# Holding a Greasy Patch Ringed by Charge

How can a small protein grip a surface that is oily in one place and charged in the next? The target, a DUF3846 domain-containing protein from Lachnospiraceae, poses that problem. Oily side chains want oily partners, acids want positive charge, and an exposed strand wants a neighbor to pair with its backbone. None of these binders has been made or tested: the structures and the effects on binding are all computed predictions.

Target sequence: MVKTIKITTGNQISIVELLDWSLKEKAKAIGAEYLEVVRTKRMYDFFGDMVVMLIDDSGFAENKPVNPVASYFYGVDEHGGIIAGDILLGMERSPYNFPLKHPEAVKRLLMERFPSLWEV

Starting binder sequence: SIRHKIKKIIKKLPRSGSKDGFNLAIQLRAALQQNDEAALVFYRQNYDAIQEALKLYVERGGEDNTEELQ

In silico complex, binder last:
Amino acid sequence: MVKTIKITTGNQISIVELLDWSLKEKAKAIGAEYLEVVRTKRMYDFFGDMVVMLIDDSGFAENKPVNPVASYFYGVDEHGGIIAGDILLGMERSPYNFPLKHPEAVKRLLMERFPSLWEV
Amino acid sequence: SIRHKIKKIIKKLPRSGSKDGFNLAIQLRAALQQNDEAALVFYRQNYDAIQEALKLYVERGGEDNTEELQ
């Protein structure tokens, strides 16, 4: 079992448990057929580490809603580019990615930065 | 396939950082939902605008900031 963070298009944040870190389990967690890794300078500046977003590469084409937090990390306020669909967070050491090292601490940091995030 | 190539364009257009790119993406998506020929007609009729939006996507490092997982 591995843990990471999921952030939904409805601003729900949660620590999710996956069977393993396979492409199948990651894709299943966000309802995606295919995944894409997204990394930006804004993410590096916020997390202080190589945290990446794992997204549905067809999310927009399949008419999924905009993900506000993911779009912020992509830079929507600077250039208007958006990310659609739910996301997972992971770590990257190219060419490999891994589950988050400290998902509880990262979740707390995110909830402090983004008051719109909520958990059940 | 042509459908696959159009889906890749639809993915990139809303990431271009322009209002025109986002609006083109919505319209191209709607055309593809009708059929592949409608999408090709829209693509051809709007070729220059689509290419300009894709240029912005590349200039913003879109190809460098992402990696598709197989």
């Amino acid at each position: 079992m591995v843990k990471t963070i999921k952030i939904t298009t409805g601003n729900q944040i949660s620590i999710v448990e996956l069977l393993d870190w396979s492409l199948k389990e990651k894709a299943k967690a966000i309802g995606a057929e295919y995944l894409e890794v997204v990394r930006t300078k804004r993410m590096y500046d916020f997390f202080g580490d190589m945290v990446v977003m794992l997204i549905d590469d067809s999310g927009f084409a399949e008419n999924k809603p905009v993900n506000p937090v993911a779009s912020y990390f992509y830079g929507v306020d600077e250039h208007g580019g958006i990310i659609a669909g739910d996301i997972l967070l992971g770590m990257e050491r190219s060419p490999y990615n891994f589950p988050l090292k400290h998902p509880e601490a990262v979740k707390r940091l995110l909830m402090e930065r983004f008051p719109s995030l909520w958990e059940v | 396939s042509i459908r696959h190539k159009i889906k890749k364009i639809i993915k990139k257009l809303p990431r271009s950082g322009s209002k025109d790119g986002f609006n083109l993406a919505i319209q191209l998506r709607a055309a593809l939902q009708q059929n592949d020929e409608a999408a090709l007609v829209f693509y051809r009729q709007n070729y220059d605008a689509i290419q300009e939006a894709l240029k912005l996507y590349v200039e913003r490092g879109g190809e460098d900031n992402t990696e598709e997982l197989q």

On the target, F60 and A61 form an oily helical patch, with I82 on a nearby strand. Acidic E36, D57 and E62 lie around it, and Y74 and H79 sit on another helix. The strand running through L35, E36 and V37 leads into R39. The starting binder sets helices 1 and 2 against the patch, helix 3 near H79, and its C-terminal strand beside the target's strand.

## 1. F to L at position 22

F22, on binder helix 2, packs against target F60. Can a smaller oily side chain replace the aromatic ring?

The mutant ranks far lower, and the starting design stays the current lead. L22 has no reliably predicted placement, so its new contacts cannot be read. One inference is that leucine, lacking the ring, fills the space beside F60 less well in this design.

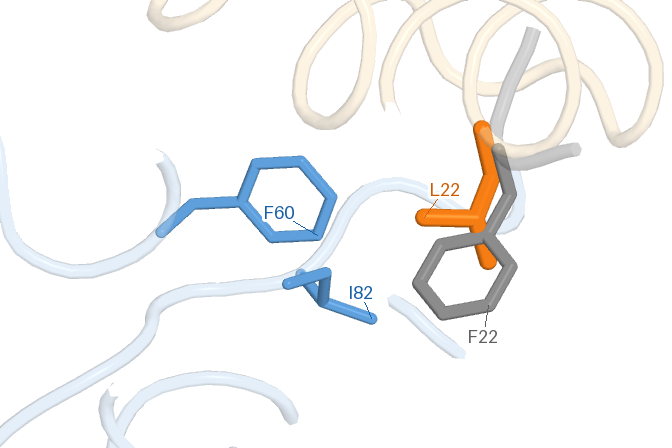
Close-up of F to L at position 22, with the old side chain in gray, the new one in orange, and target residues F60 and I82 in blue. Dashes in these pictures mark polar contacts in a single prediction; the text counts only contacts that most of the models share.

## 2. R to N at position 60

R60, on binder helix 3, rests on target H79. What happens when a long, positive side chain becomes a short, neutral one?

Predicted affinity is lower, so the lead is unchanged. N60 only grazes H79, probably because it is shorter. Hydrogen bonds also vanish at the distant C-terminal strand: D64 and N65 lose theirs to R39, and T66 loses its own to E36. The contacts don't show why a change on helix 3 is felt there.

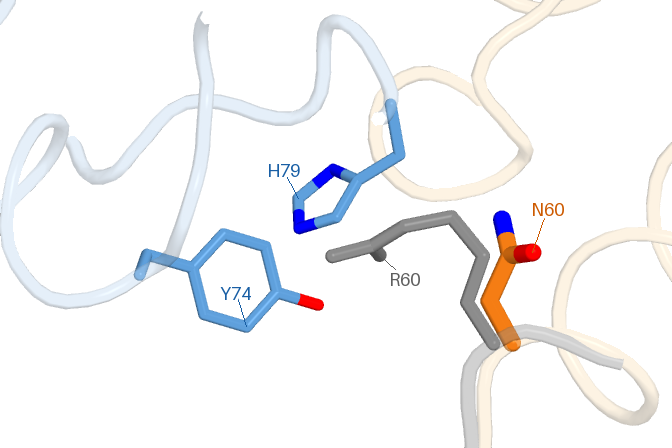
Close-up of R to N at position 60, with target residues Y74 and H79.

## 3. P to L at position 14

P14, on binder helix 1, packs on target F60. Would leucine use this oily spot better?

The replacement is predicted to be beneficial, and this mutant becomes the current lead. L14 keeps F60 and adds I82, a sensible match of oily side chains. Elsewhere, K7 gains S58 and N65 gains T40, while F22 loses F60 and the backbone of D64 loses its hydrogen bond to R39. The added oily contact is a likely reason for the gain.

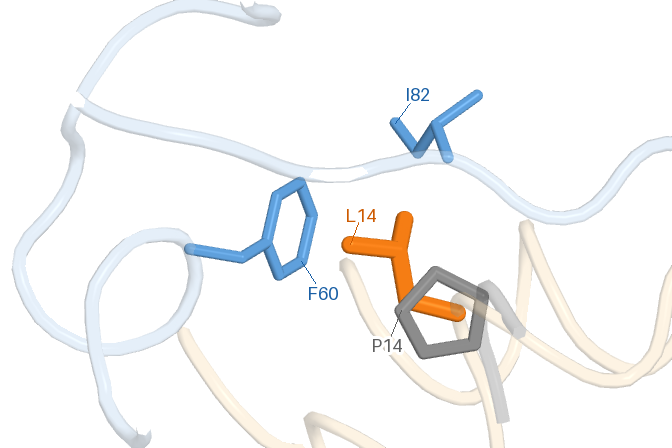
Close-up of P to L at position 14, with target residues F60 and I82.

## 4. T to G at position 66 with E to L at position 67

These neighbors lie on the binder's C-terminal strand. T66 packs on target E36 and V38 and hydrogen-bonds to E36; E67 pairs with V37 through its backbone and forms a salt bridge with R39, though it also sits near acidic E92. Can the strand do without both side chains?

This double mutant ranks lower, and the lead stands. Neither G66 nor L67 holds a steady contact with the target, and N65 and L69 lose contacts too. Glycine has no side chain to offer E36, and leucine has no charge for R39, but the pair cannot be separated here.

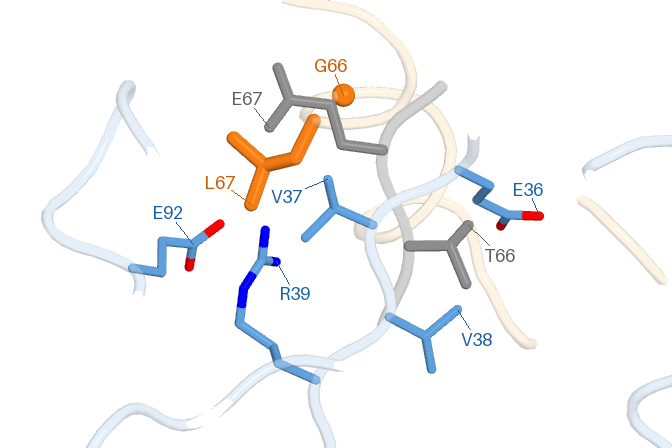
Close-up of T to G at position 66 and E to L at position 67, with target residues E36, V37, V38, R39 and E92.

## 5. H to Y at position 4 with R to L at position 29

H4, on helix 1, packs on target Y34 and hydrogen-bonds to D57. R29, on helix 2, lies over F60 and A61, and its side chain hydrogen-bonds to N63 and to the backbone of F60. Can tyrosine and leucine take over?

Predicted affinity decreases sharply, so the lead is kept. Neither new side chain is placed with confidence. Leucine cannot form the hydrogen bonds of R29, which may contribute, but the two replacements share the blame.

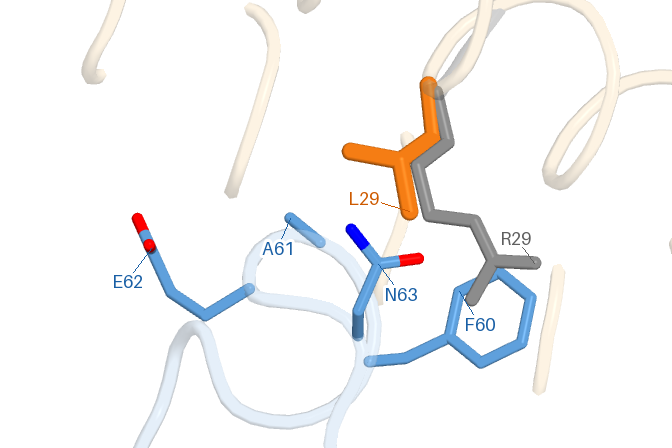
Close-up of R to L at position 29, with the mutant laid onto the earlier design's pose and target residues F60, A61, E62 and N63.

## 6. S to N at position 16 with E to F at position 67

S16, at the end of helix 1, only brushes target H79, while E67 holds V37 and R39 from the strand. Does a bulky aromatic ring suit the strand position?

The pair is predicted to be strongly deleterious, and the lead does not change. N16 and F67 both lack steady target contacts, N65 loses its backbone pairing with R39, and T66 loses E36. Phenylalanine cannot replace glutamate's charge beside R39, a plausible part of the cost, though N16 is not ruled out.

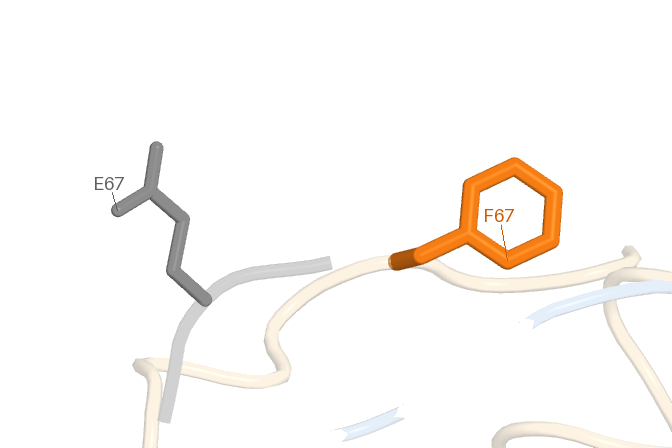
Close-up of E to F at position 67, with the old binder laid onto the new pose and no target residue close enough to be drawn.

## 7. R to Y at position 29

Here R29 changes alone. Tyrosine is aromatic and can still hydrogen-bond, so is it a fair substitute over F60, A61 and N63?

It ranks far lower than the current lead, which stays in place. The model gives no dependable position for Y29. Since this is a single replacement, the loss belongs to it; the missing positive charge and the different shape are possible reasons.

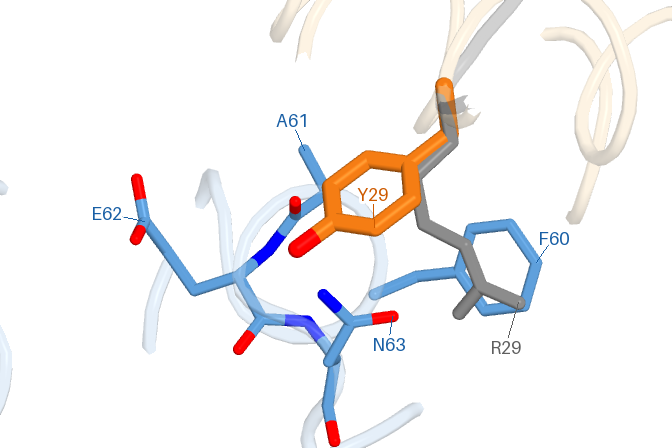
Close-up of R to Y at position 29, with the mutant laid onto the earlier design's pose and target residues F60, A61, E62 and N63.

## 8. H to R at position 4 with F to L at position 22

H4 touches target Y34 and D57. F22 has had no steady target contact since L14 arrived. What do a full positive charge at 4 and a smaller side chain at 22 do together?

Predicted affinity increases greatly, and this mutant becomes the current lead. R4 still packs on Y34, and now forms a salt bridge with D57 and a hydrogen bond to S58. L22, like F22, touches nothing steadily, while I26 gains F60 and N65 loses T40. Opposite charges at 4 and 57 offer a likely reason, but the share owed to L22 is unknown.

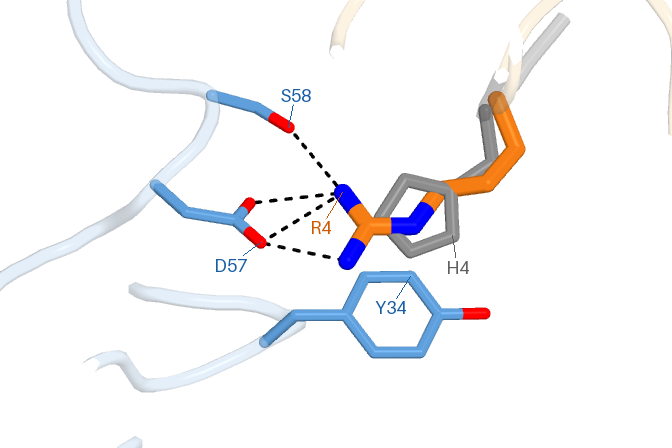
Close-up of H to R at position 4, with target residues Y34, D57 and S58.

## 9. K to Q at position 11

K11, on helix 1, forms a salt bridge with target E36 and packs on D57. Is a neutral, polar side chain enough between two acids?

The replacement is predicted to be strongly deleterious, so the lead holds. Q11 does find hydrogen bonds to the backbone of D57, F60 and A61, but the whole pose shifts. L14 loses I82, I26 loses F60, and R60 loses Y74. Losing the positive charge beside E36 is a reasonable explanation.

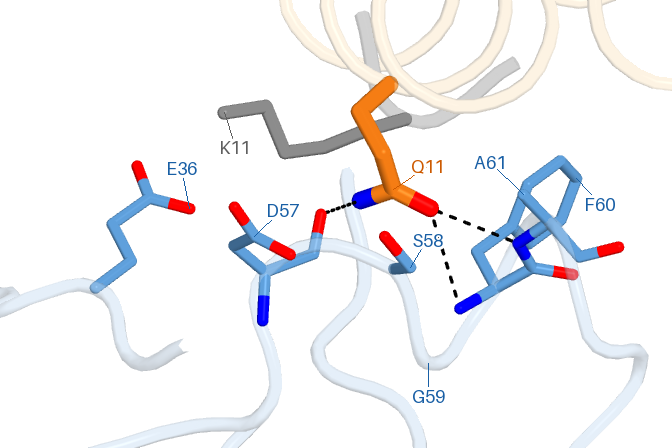
Close-up of K to Q at position 11, with target residues E36, D57, S58, G59, F60 and A61.

## 10. E to D at position 67

Aspartate keeps the negative charge of E67 on a shorter side chain. Does the strand notice?

Predicted affinity is essentially unchanged, and the current lead is retained. D67 keeps the backbone pairing with target V37, the salt bridge with R39 and the uneasy closeness to E92. With the same charge and the same contacts, a neutral result makes sense.

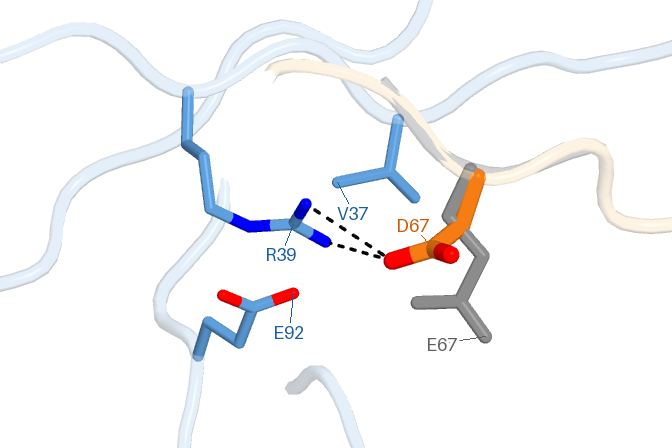
Close-up of E to D at position 67, with target residues V37, R39 and E92.

## 11. A to P at position 25

A25, on helix 2, scarcely reaches target F60. Would the larger proline help by covering more of it?

The mutant ranks lower, and the lead survives. P25 does pack on F60, and L14 and R15 gain contacts with I82 and I83. Yet R60 loses Y74, N65 loses R39, and T66 loses E36. Proline fits poorly within a helix, which may outweigh the extra oily contact.

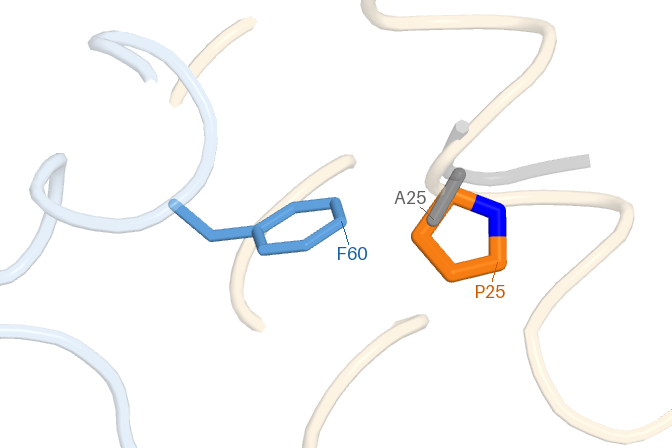
Close-up of A to P at position 25, with target residue F60.

## 12. Y to F at position 43 with E to D at position 67

Y43, on helix 3, has no steady contact with the target, and F43 would lose only a hydroxyl group. What happens when this change joins D67?

Predicted affinity is lower, and the lead remains. F43 also stays clear of the target, but D67 now loses its contacts, as do N65 with R39, T66 with E36 and R60 with H79. D67 alone is neutral, so suspicion falls on F43 or on the combination. The contacts don't explain how a residue away from the target has this effect.

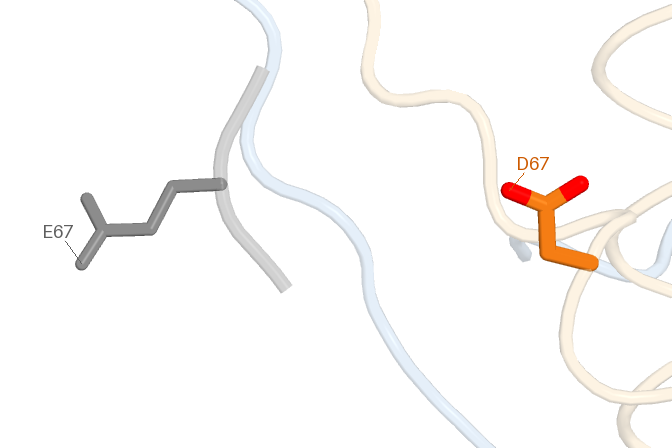
Close-up of E to D at position 67, with the old binder laid onto the new pose and no target residue close enough to be drawn.

## 13. R to M at position 4 with N to D at position 65

R4 holds target Y34, D57 and S58, while N65 pairs with R39 backbone to backbone. Can methionine's length stand in for arginine's charge as N65 turns acidic?

The double mutant ranks far lower, leaving the lead as it was. M4 just skims Y34, D65 has no steady contact, and the pose shifts, costing K11 its hold on E36 and D57. Methionine cannot form a salt bridge with D57, a likely part of the loss, but D65 is not cleared.

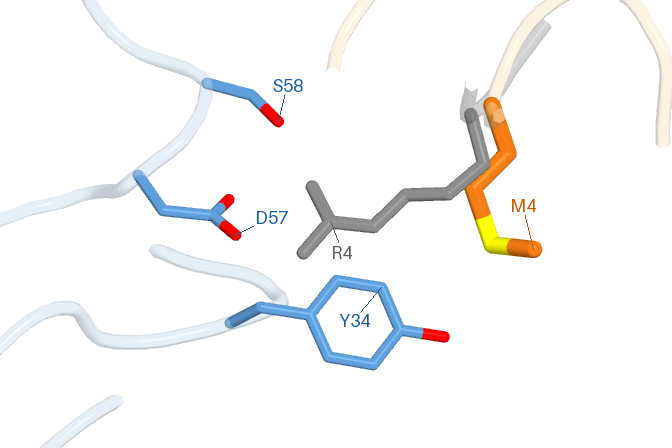
Close-up of R to M at position 4, with target residues Y34, D57 and S58.

## 14. E to Q at position 67

Glutamine is about as long as glutamate but neutral. It gives up the salt bridge with target R39 and also the clash of like charges near E92. Which matters more?

Neither, it seems: the replacement is predicted to be neutral, and the lead is kept. Q67 retains the backbone pairing with V37 and hydrogen-bonds to R39. R15 gains I83 while T66 loses V38. Relief near E92 may offset the lost salt bridge.

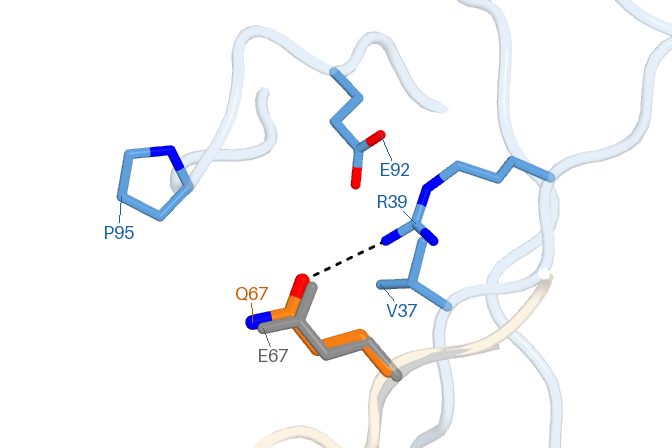
Close-up of E to Q at position 67, with target residues V37, R39, E92 and P95.

## 15. I to N at position 26 with L to I at position 69

I26, on helix 2, packs on target F60. L69, near the binder's C-terminus, packs on L23, L35 and V37 and pairs with L35 through its backbone. How much do a polar swap and a subtle oily one disturb?

Predicted affinity falls steeply, so the lead stays. N26 hardly meets F60, as expected of a polar side chain beside an aromatic ring. I69 keeps L23 but trades L35 and V37 for A27, E33 and Y34, and N65 pairs with V37 instead of R39. The two effects cannot be told apart.

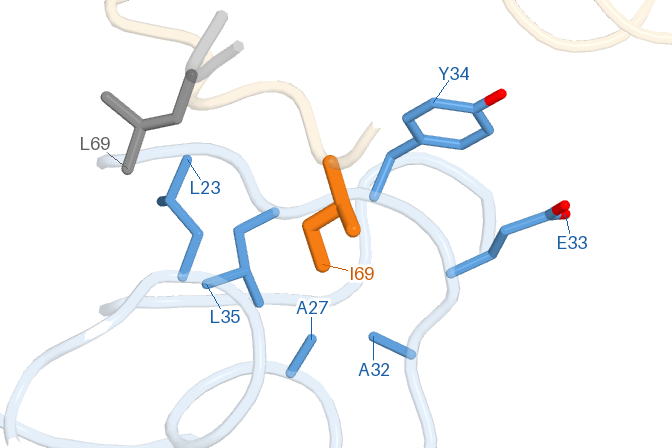
Close-up of L to I at position 69, with the old binder laid onto the new pose and target residues L23, A27, A32, E33, Y34 and L35.

## 16. R to K at position 29 with E to Q at position 67

Lysine preserves the positive charge of R29, and Q67 is neutral by itself. Is charge all that position 29 needs?

The pair is predicted to be deleterious, and the lead is unchanged. K29 still packs on target F60 and A61 and hydrogen-bonds to N63, but loses the bond to the backbone of F60. Q67 turns from R39 to P95. Since Q67 alone is neutral, K29 is the likelier culprit, though the combination may matter.

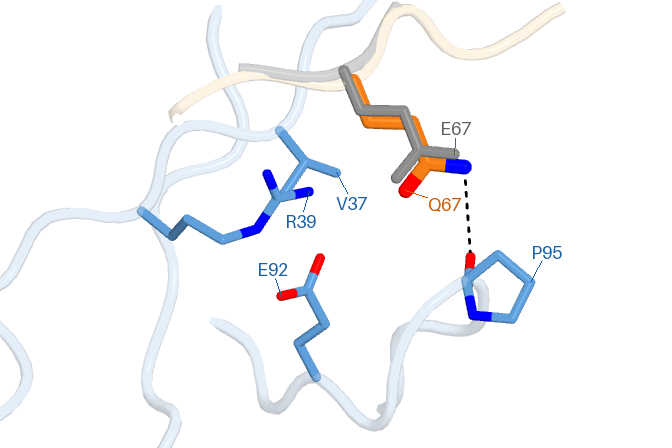
Close-up of E to Q at position 67, with target residues V37, R39, E92 and P95.

## 17. T to F at position 66

T66 is small and polar, and it both packs on and hydrogen-bonds to target E36. Would a large aromatic side chain find more to hold?

This mutant ranks far below the current lead, which stands. F66 has no steady contact, N65 loses R39, and E67 loses its backbone pairing with V37. Phenylalanine's bulk and its inability to hydrogen-bond through its side chain both plausibly count against it.

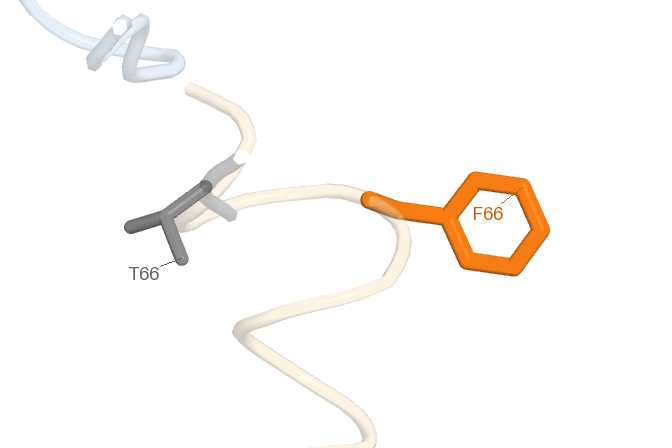
Close-up of T to F at position 66, with the old binder laid onto the new pose and no target residue close enough to be drawn.

## 18. R to I at position 4 with L to Y at position 14

I4 would give up the charge facing target D57, while Y14 would put an aromatic ring where L14 packs on F60 and I82. Can one make up for the other?

Predicted affinity drops by a large margin, and the lead is not replaced. Y14 keeps both oily partners, adds G81 and hydrogen-bonds to the backbone of I82. I4, however, barely meets Y34, I26 loses F60, and R60 loses Y74 and H79. The lost charge at 4 is a plausible cause, but Y14 may share it.

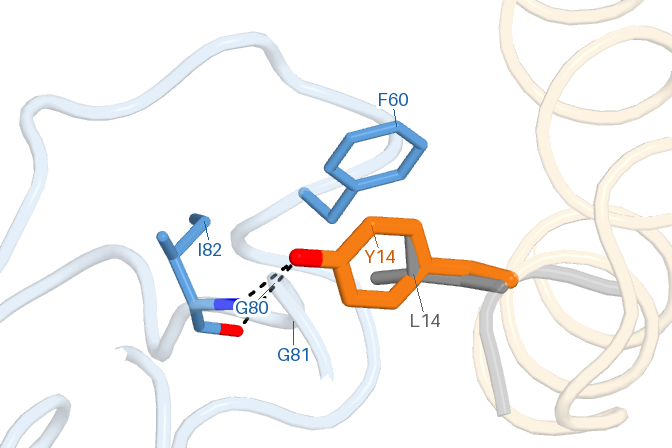
Close-up of L to Y at position 14, with the old binder laid onto the new pose and target residues F60, G80, G81 and I82.

## What this target wants from a binder

The best design overall is the eighth mutant, which carries R4, L14 and L22. It ranks far higher than the start.

Final binder sequence: SIRRKIKKIIKKLLRSGSKDGLNLAIQLRAALQQNDEAALVFYRQNYDAIQEALKLYVERGGEDNTEELQ

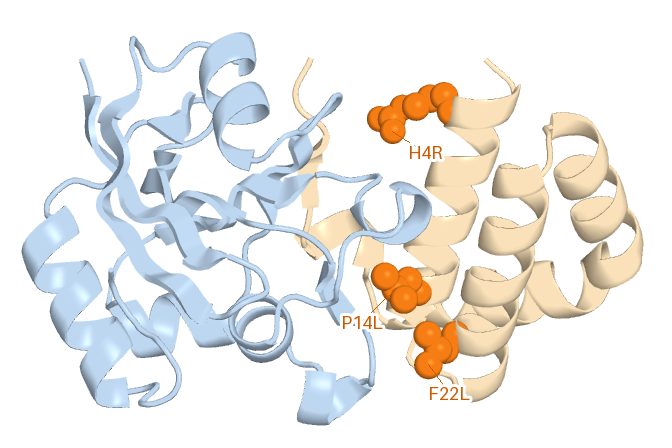
The whole final complex, with the target in pale blue, the binder in pale orange, and the side chains that differ from the start as orange spheres.

The predictions favor positive charge on helix 1 facing the target's acids: arginine at 4 for D57 and lysine at 11 for E36. Uncharged replacements at 4 fare badly, though always in company; glutamine at 11 fails alone. Between these charges, the patch at F60 and I82 favors leucine at 14, and I26 adds another oily contact with F60.

On helix 2, position 29 favors arginine. Tyrosine fails alone, leucine fails in a pair, and even lysine appears weaker. Leucine at 22 depends on its surroundings: it is costly in the starting design, yet part of the best one. On helix 3, arginine at 60 is preferred to asparagine near Y74 and H79.

The C-terminal strand favors keeping its backbone pairing with the target. Threonine suits 66, where phenylalanine is harmful. Position 67 accepts glutamate, aspartate or glutamine, while the oily replacements there appear only in losing pairs. L69 is best left alone, although its replacement was never judged separately. What to avoid, then, is removing charge beside the acids, placing bulk on the strand, or putting proline at 25 for the sake of one more oily contact.